# Reshaping a nanobody interface with ribosomal protein bS6

The target was small ribosomal subunit protein bS6: MTVDYEVTYILRPNLEETEVEERANVIAESLKADGGEVQNVEKLGKKRLAYEIADLREGFYVVMSFRAEAHAAKELERHLGLDDDVIRALLIKLDKRALAAAAAGPPPAPVAPNTPYAH

The starting nanobody, numbered sequentially along its chain, was: QVQLQESGGGLVQAGGSLRLSCTTSGFTSDKYLYSWFRQAPGEEREFVGRINNVTGLTRYADSVKGRFTISRDNAKNTFYLQMNSLKTEDTAVYYCAALESLGDSPYWGQGTQVTVSS

This is the structural model for those sequences.
């Protein structure tokens, strides 16, 4: 059963632009070799996302959307975790049932146990 | 046990601003996608925006782009929704959610009411 996925990963900031292109291509081809279907690769360039100073992550940001069986997605996660050029990665399953569950959520609680009115 | 709790809701005039917080606990890793959703009475729950906790990348619904901003403070185990230029149609119960990497279902907060008066 194939499912839609999205992986976001950050490549180390000291790579040259041609190396970034090459690394993104190698990652996409590795997924294809495991039977995955690459749907889109969005290269966002070098970024330094601004929020609390200690959590800044500079690097080349890439978002790849793909369709695959679970074993191929798990293999991609493992590969990215061992890749010396990848400093961060997050793989998200975009199963439409999971997305529908996220959109629908649990039934709204009429009164949350932690609401301030409970004084 | 993984828990999320929203705070910061309340009554605000149209054109005003409000910041919601979602405090997280019980997480054993940082591999989560954090999201905000909202639900007005009689409506389906609507996606508002998300932040990738690993990379910091954000995405927003078209209805709130340019007005709402999501941020995080991992030292405080909290992520935020800054809402500016509020409109009466932003009135809803706001929920935070966390989806673990490769997870099938998100964890949900309990909700906080935001009411925008004209």
């Amino acid at each position: 059963m194939t499912v839609d996925y999205e992986v976001t990963y950050i490549l180390r900031p000291n790579l040259e632009e041609t190396e970034v292109e090459e690394r993104a291509n190698v990652i996409a081809e590795s997924l294809k070799a495991d039977g995955g279907e690459v749907q889109n690769v969005e290269k966002l360039g070098k970024k330094r996302l601004a929020y609390e100073i200690a959590d800044l992550r500079e690097g080349f940001y890439v978002v790849m959307s793909f369709r695959a069986e679970a074993h191929a997605a798990k293999e991609l996660e493992r590969h990215l975790g061992l890749d010396d050029d990848v400093i961060r990665a997050l793989l998200i399953k975009l199963d439409k049932r999971a997305l529908a569950a996220a959109a629908a959520g649990p039934p709204p609680a009429p009164v949350a146990p932690n609401t301030p009115y409970a004084h | 046990q993984v828990q999320l709790q929203e705070s910061g809701g309340g009554l605000v005039q149209a054109g005003g601003s409000l910041r919601l917080s979602c405090t997280t606990s019980g997480f054993t890793s940082d591999k989560y996608l954090y999201s905000w959703f909202r639900q007005a009475p009689g409506e389906e729950r609507e996606f508002v925006g998300r932040i990738n906790n690993v990379t910091g990348l954000t995405r927003y619904a078209d209805s709130v782009k340019g007005r709402f901003t999501i941020s995080r403070d991992n030292a405080k185990n909290t992520f935020y929704l800054q809402m500016n230029s509020l409109k009466t149609e932003d009135t809803a119960v706001y929920y935070c959610a966390a989806l673990e990497s490769l997870g099938d279902s998100p964890y949900w907060g309990q909700g906080t009411q935001v009411t925008v008066s004209s």

All structures and binding effects described here were computed, not measured.

## CDR2 and CDR3 along the target's strands

The first step was N52S+D104K. In the nanobody's CDR2, Asn52 rested on target Leu90, while in CDR3, Asp104 formed a salt bridge with target Lys93. Predicted affinity fell sharply, and no reliable binding pose emerged. Placing a lysine beside Lys93 probably turned attraction into repulsion, although either mutation could have contributed. The starting nanobody remained the working design.

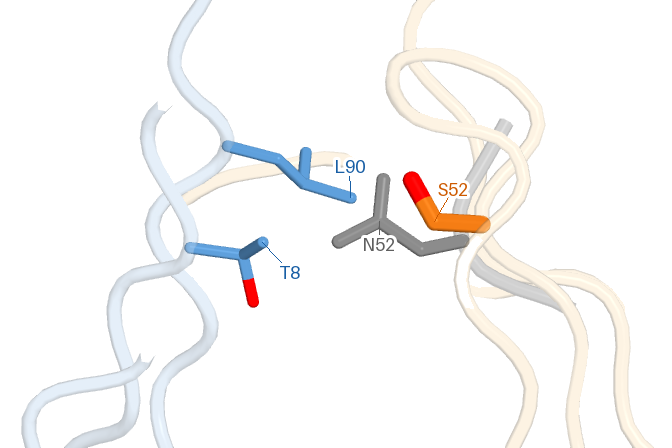
N52S is shown with the old side chain in gray, the new one in orange, and target Thr8 and Leu90 in blue. Only one of the repeated predictions is pictured each time, with dashes for its possible hydrogen bonds; some don't hold up in repeat predictions, and the text doesn't count them.

N52D changed the same neighbor of target Leu90 on its own. The variant scored level with the working design and was not kept. In a shifted pose, Asp52 formed a salt bridge with target Arg88, but lost packing, including that of binder Lys31 and Val54 on Leu90, may have offset the gain.

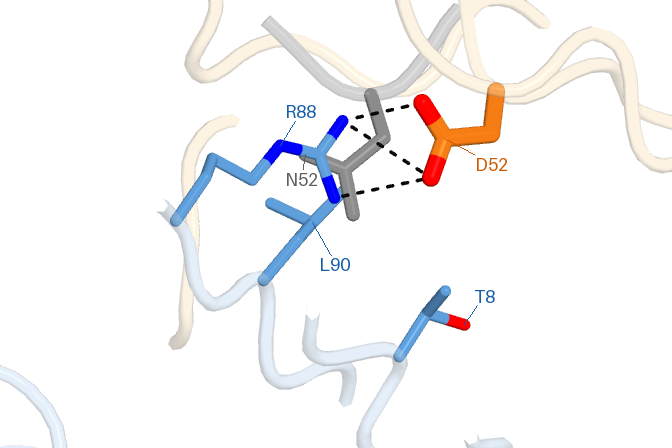
N52D is shown with target Thr8, Arg88 and Leu90.

E100R reversed the charge of CDR3's Glu100, which only grazed target Ile92. The mutation was predicted to diminish binding and was dropped. The pose became uncertain, which so faint an original contact did not explain.

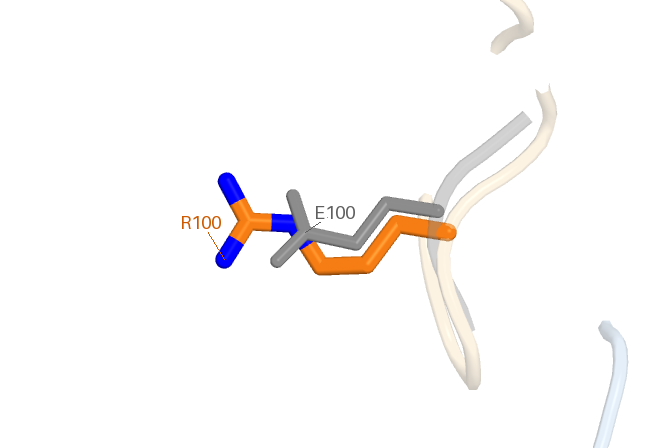
E100R is shown with no target residue close enough to draw.

V54D+L99Y altered CDR2's Val54, which lay against target Arg88 and Leu90, and CDR3's Leu99, which lay against target Ile92. The pair scored far below the working design and could not be placed with confidence. Burying a charge near Leu90 or crowding Ile92 with a ring could each have been costly.

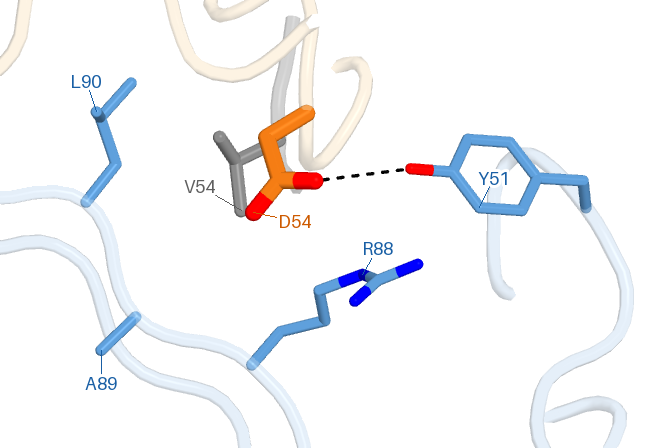
V54D is shown with target Tyr51, Arg88, Ala89 and Leu90.

N52M+L57W replaced two CDR2 residues: Asn52, on target Leu90, and Leu57, nestled among target Leu44, Lys47, Leu49 and Tyr61. This step was predicted to destabilize the complex greatly and gave no dependable pose. One or both of the larger side chains may have lacked room.

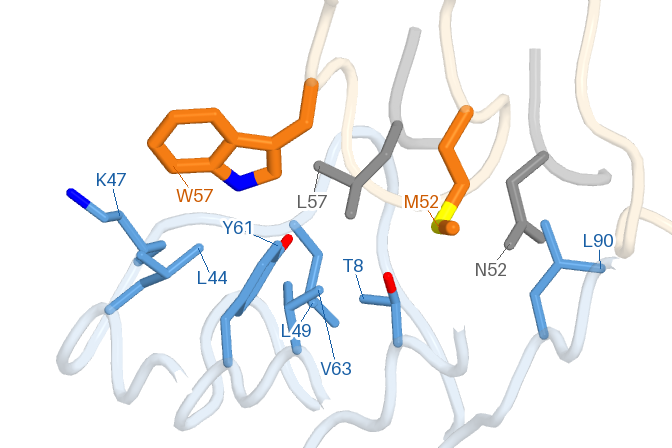
N52M+L57W is shown with target residues including Leu44, Lys47, Tyr61 and Leu90.

In G56T+S101R, CDR2's Gly56 had brushed target Leu49, and CDR3's Ser101 had hydrogen-bonded to the backbone of target Leu91. Predicted affinity fell steeply, leaving the pose unresolved. Threonine may have restricted the loop, or arginine may have been too long to replace serine's close hydrogen bond.

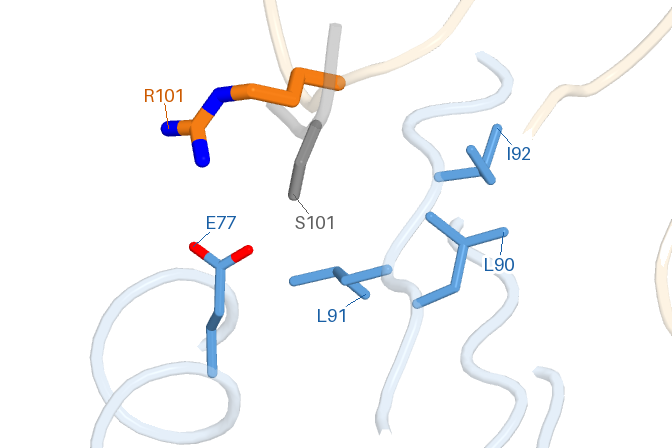
S101R is shown with target Glu77, Leu90, Leu91 and Ile92.

G103L added a side chain at CDR3's Gly103, which had only marginal contact with target Lys93. It scored far below the working design, with no trustworthy pose. Glycine permits backbone angles that leucine disfavors, and the loop may have depended on them.

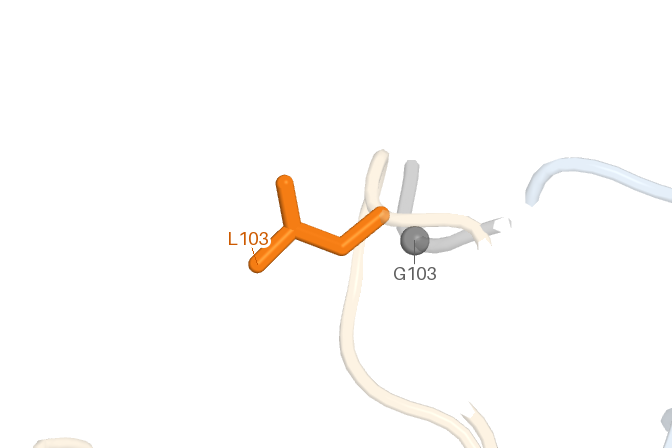
G103L is shown with no target residue near enough to draw.

## Around target Leu90, Leu91 and Lys93

K31V shortened CDR1's Lys31, which leaned on target Leu90. The mutation was predicted to diminish binding severely, and the nanobody's placement became doubtful. Lysine's long, flexible chain may have fitted against Leu90 in a way that branched valine could not.

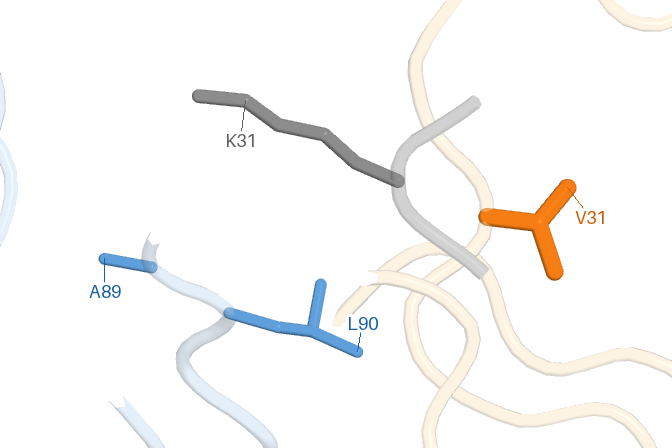
K31V is laid onto the earlier design's pose beside target Ala89 and Leu90.

D104V removed the charge that paired binder Asp104 with target Lys93. Predicted affinity fell, and no clear pose was found. Because this mutation came alone, it gave more direct evidence that the salt bridge mattered.

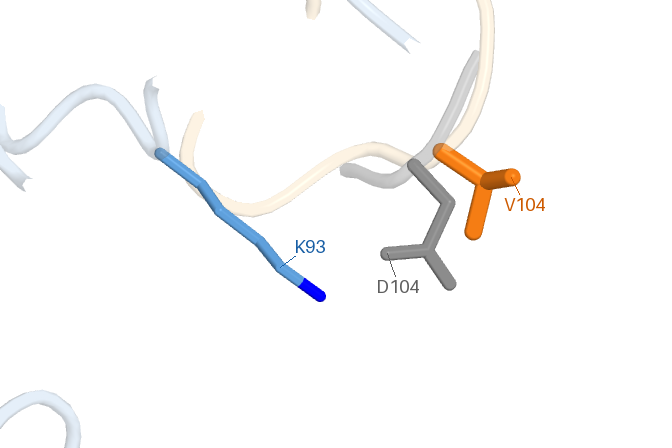
D104V is shown with target Lys93.

V54W+R59W put two tryptophans into CDR2, where Val54 touched target Arg88 and Leu90 and Arg59 skimmed target Glu6. Predicted affinity was essentially unchanged, and the pair was set aside. In a shifted pose, Trp54 covered target Arg88, Ala89 and Leu90 and hydrogen-bonded to the first two, while Trp59 found no lasting partner. A gain at one position may have masked a loss at the other.

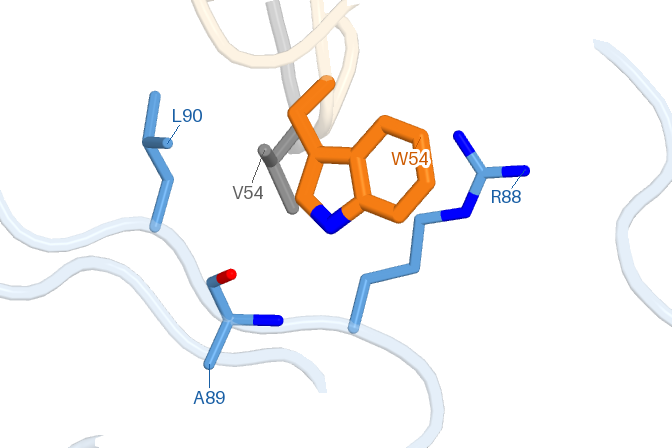
V54W is shown with target Arg88, Ala89 and Leu90.

N52D+L102V changed Asn52, on target Leu90, together with CDR3's Leu102, which contacted target Tyr5 and Leu91 and shared a backbone hydrogen bond with the latter. The variant scored far below the working design and lacked a reliable pose. Since N52D alone had been neutral, valine was the likelier cause, perhaps being too short to preserve the packing.

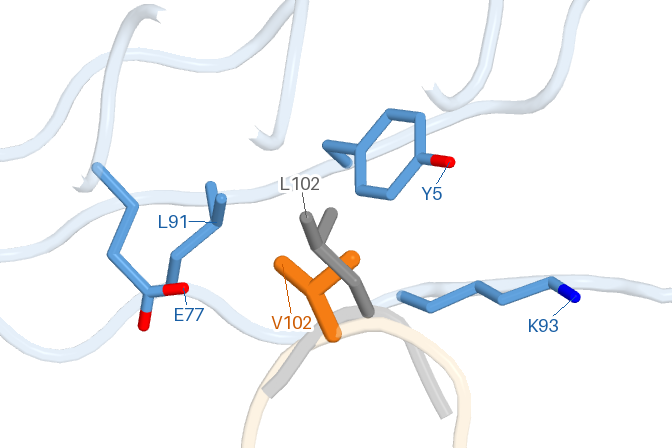
L102V is shown with target Tyr5, Glu77, Leu91 and Lys93.

R50G+L102H replaced that same leucine, along with CDR2's Arg50, the salt-bridge partner of target Glu6. The pair was predicted to destabilize the complex strongly, and no convincing pose remained. Glycine could not keep the bridge, and histidine is more polar than leucine, so either might have been responsible.

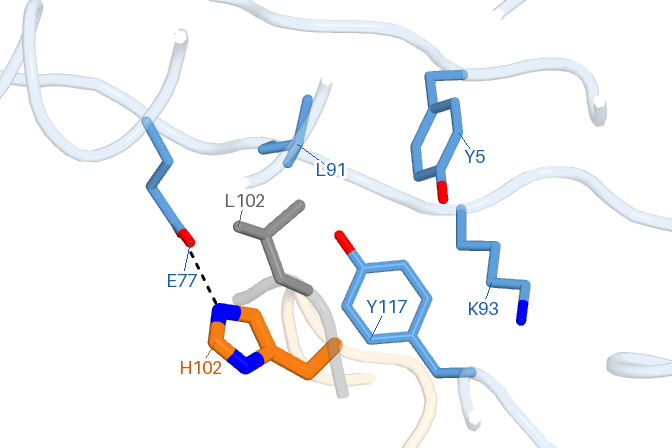
L102H is shown with target residues including Tyr5, Glu77 and Leu91.

## CDR1 and CDR2 near target Arg88 and Tyr51

V54Y, still made on the starting nanobody, exchanged the valine on target Arg88 and Leu90 for an aromatic residue. Predicted affinity rose, and this became the working design. Tyr54 spread across target Arg88, Ala89 and Leu90, with a backbone hydrogen bond to Arg88. As the pose shifted, binder Ser101 reached Leu90, while a few contacts elsewhere were lost. The ring's broader coverage, resembling that of Trp54, probably outweighed them.

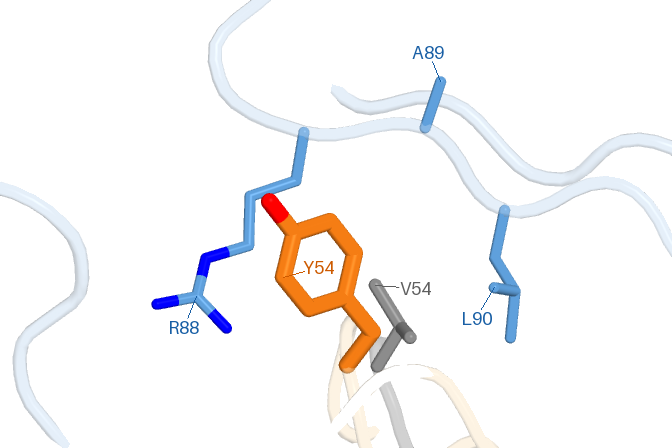
V54Y is shown with target Arg88, Ala89 and Leu90.

N53D placed a charge at CDR2's Asn53, which had no persistent target contact. It scored below the working design and was discarded. Asp53 hydrogen-bonded to target Tyr51, but the pose moved and binder Asp30 lost a salt bridge with target Arg88, apparently a poor exchange.

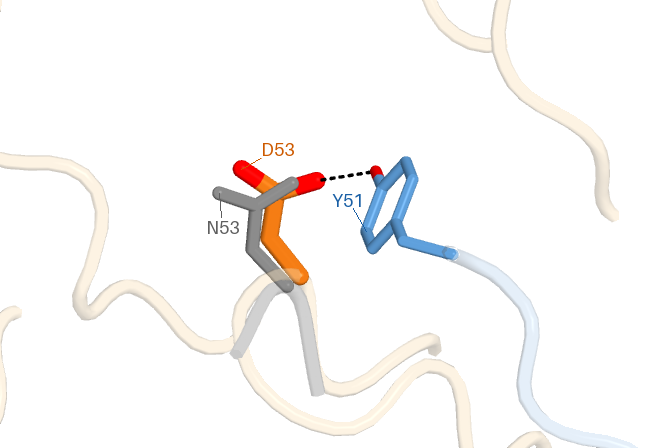
N53D is shown with target Tyr51.

K31W put a bulky ring in place of binder Lys31, the CDR1 residue beside target Leu90. Predicted affinity fell a long way, and the pose was uncertain. With valine also disfavored, hydrophobicity alone seemed no substitute for lysine's flexibility or charge.

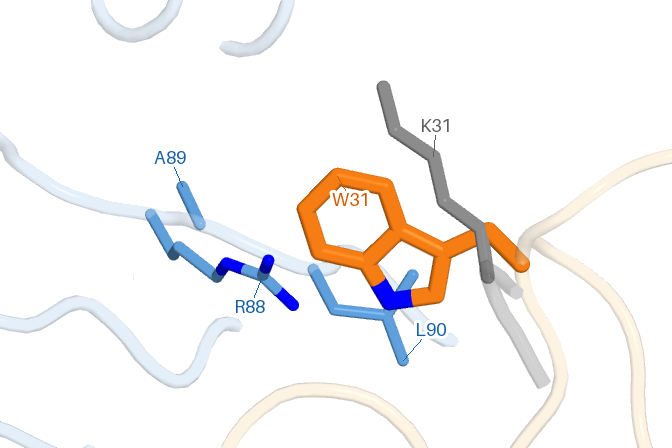
K31W is laid onto the earlier design's pose beside target Arg88, Ala89 and Leu90.

Y32V+N52D changed two lightly engaged residues: CDR1's Tyr32 grazed target Leu90, and Asn52 by now only brushed target Thr8 and Leu90. The pair was predicted to boost binding and joined V54Y in the working design. In the adjusted pose, Asp52 settled onto Leu90 while Val32 stayed peripheral. Binder Asp30 and Ser101 lost their respective contacts with target Arg88 and Leu90. These changes did not clearly explain the gain, and neither mutation was tested alone on this background.

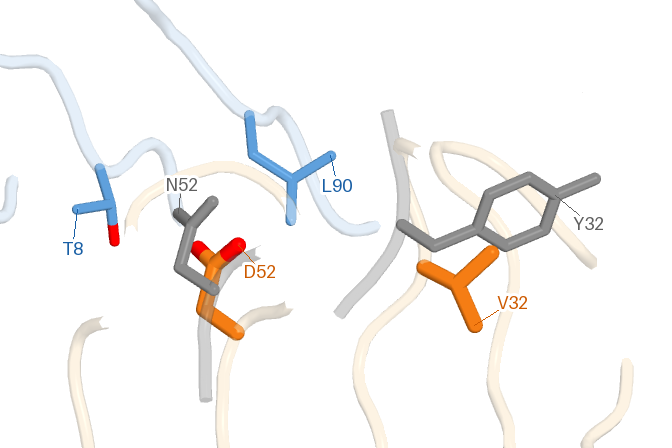
Y32V+N52D is shown with target Thr8 and Leu90.

## The target's helices and the Tyr61 patch

L102W+P106V altered CDR3, where Leu102 sat against target Tyr5 and Leu91 and Pro106 had no regular partner. This step was predicted to stabilize the complex, and both mutations were carried forward. The pose shifted, with Trp102 retaining both neighbors, reaching target helix residues Ala73, Lys74 and Glu77, and hydrogen-bonding to Glu77, though the backbone bond to Leu91 was gone. Val106 met target Ala98. Added helix contact from either residue could have supplied the benefit.

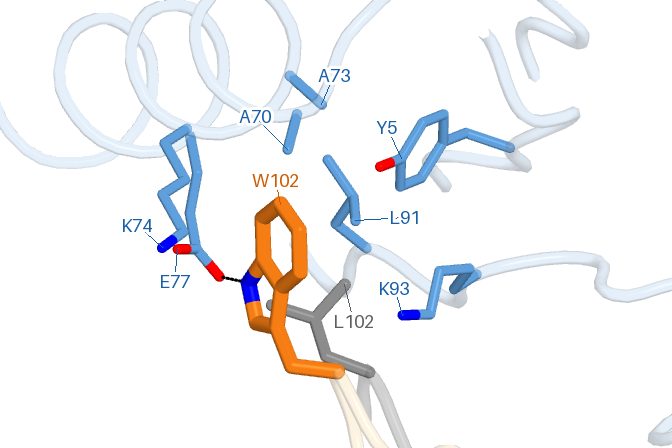
L102W is shown with target residues including Tyr5, Ala73, Lys74, Glu77 and Leu91.

L57F+D104P replaced binder Leu57, then against target Leu44, Lys47 and Tyr61, and binder Asp104, still paired with target Lys93. The variant scored far below the working design and was rejected. In a shifted pose, Phe57 touched target Thr8, Leu44, Tyr61 and Val63, while Pro106 made no consistent contact. Losing the salt bridge was a plausible cause, as with D104V, but proline's rigidity or phenylalanine's bulk may have added to it.

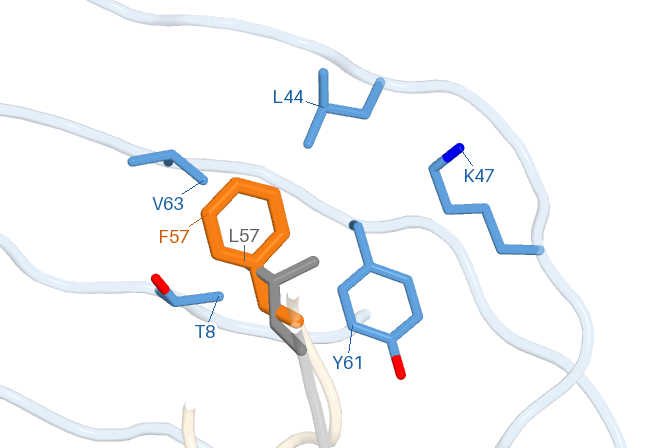
L57F is shown with target Thr8, Leu44, Lys47, Tyr61 and Val63.

## The whole interface

The best design carried Y32V+N52D+V54Y+L102W+P106V, had a confidently modelled interface and scored far above the starting nanobody: QVQLQESGGGLVQAGGSLRLSCTTSGFTSDKVLYSWFRQAPGEEREFVGRIDNYTGLTRYADSVKGRFTISRDNAKNTFYLQMNSLKTEDTAVYYCAALESWGDSVYWGQGTQVTVSS

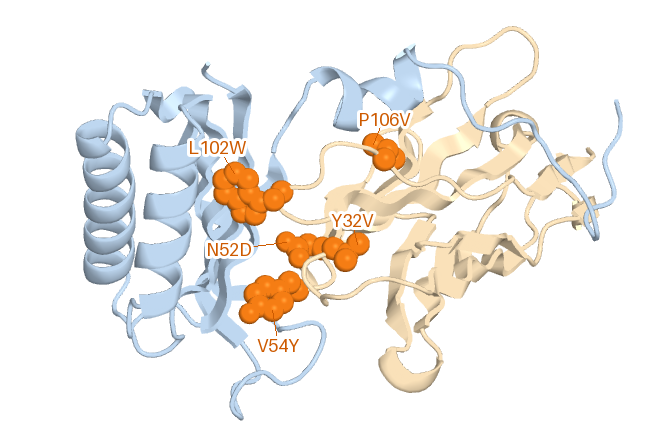
The final complex is shown with the target in pale blue, the binder in pale orange and the mutated side chains as orange spheres.

The predictions favored a binder that covered the target strand from Arg88 to Lys93 and extended onto nearby helices. On the binder, that meant tyrosine at 54 and, as pairs, Val32 with Asp52 and Trp102 with Val106. Binder Leu57 and Leu99 supplied hydrophobic packing, as did framework Phe37 and Trp108 on target Ala102, while small, polar Thr55 and Ser101 made hydrogen bonds. Binder Arg50, Arg59 and Asp104 complemented the charges of target Glu6, Glu42 and Lys93, respectively.

Single mutations argued for keeping binder Lys31, Asn53, Glu100, Gly103 and Asp104. Paired mutations warned, less directly, against shortening residue 102, placing an acid at 54, enlarging 57 or 101, or removing Arg50. New polar contacts alone did not guarantee higher predicted affinity when the nanobody gave up others in making them.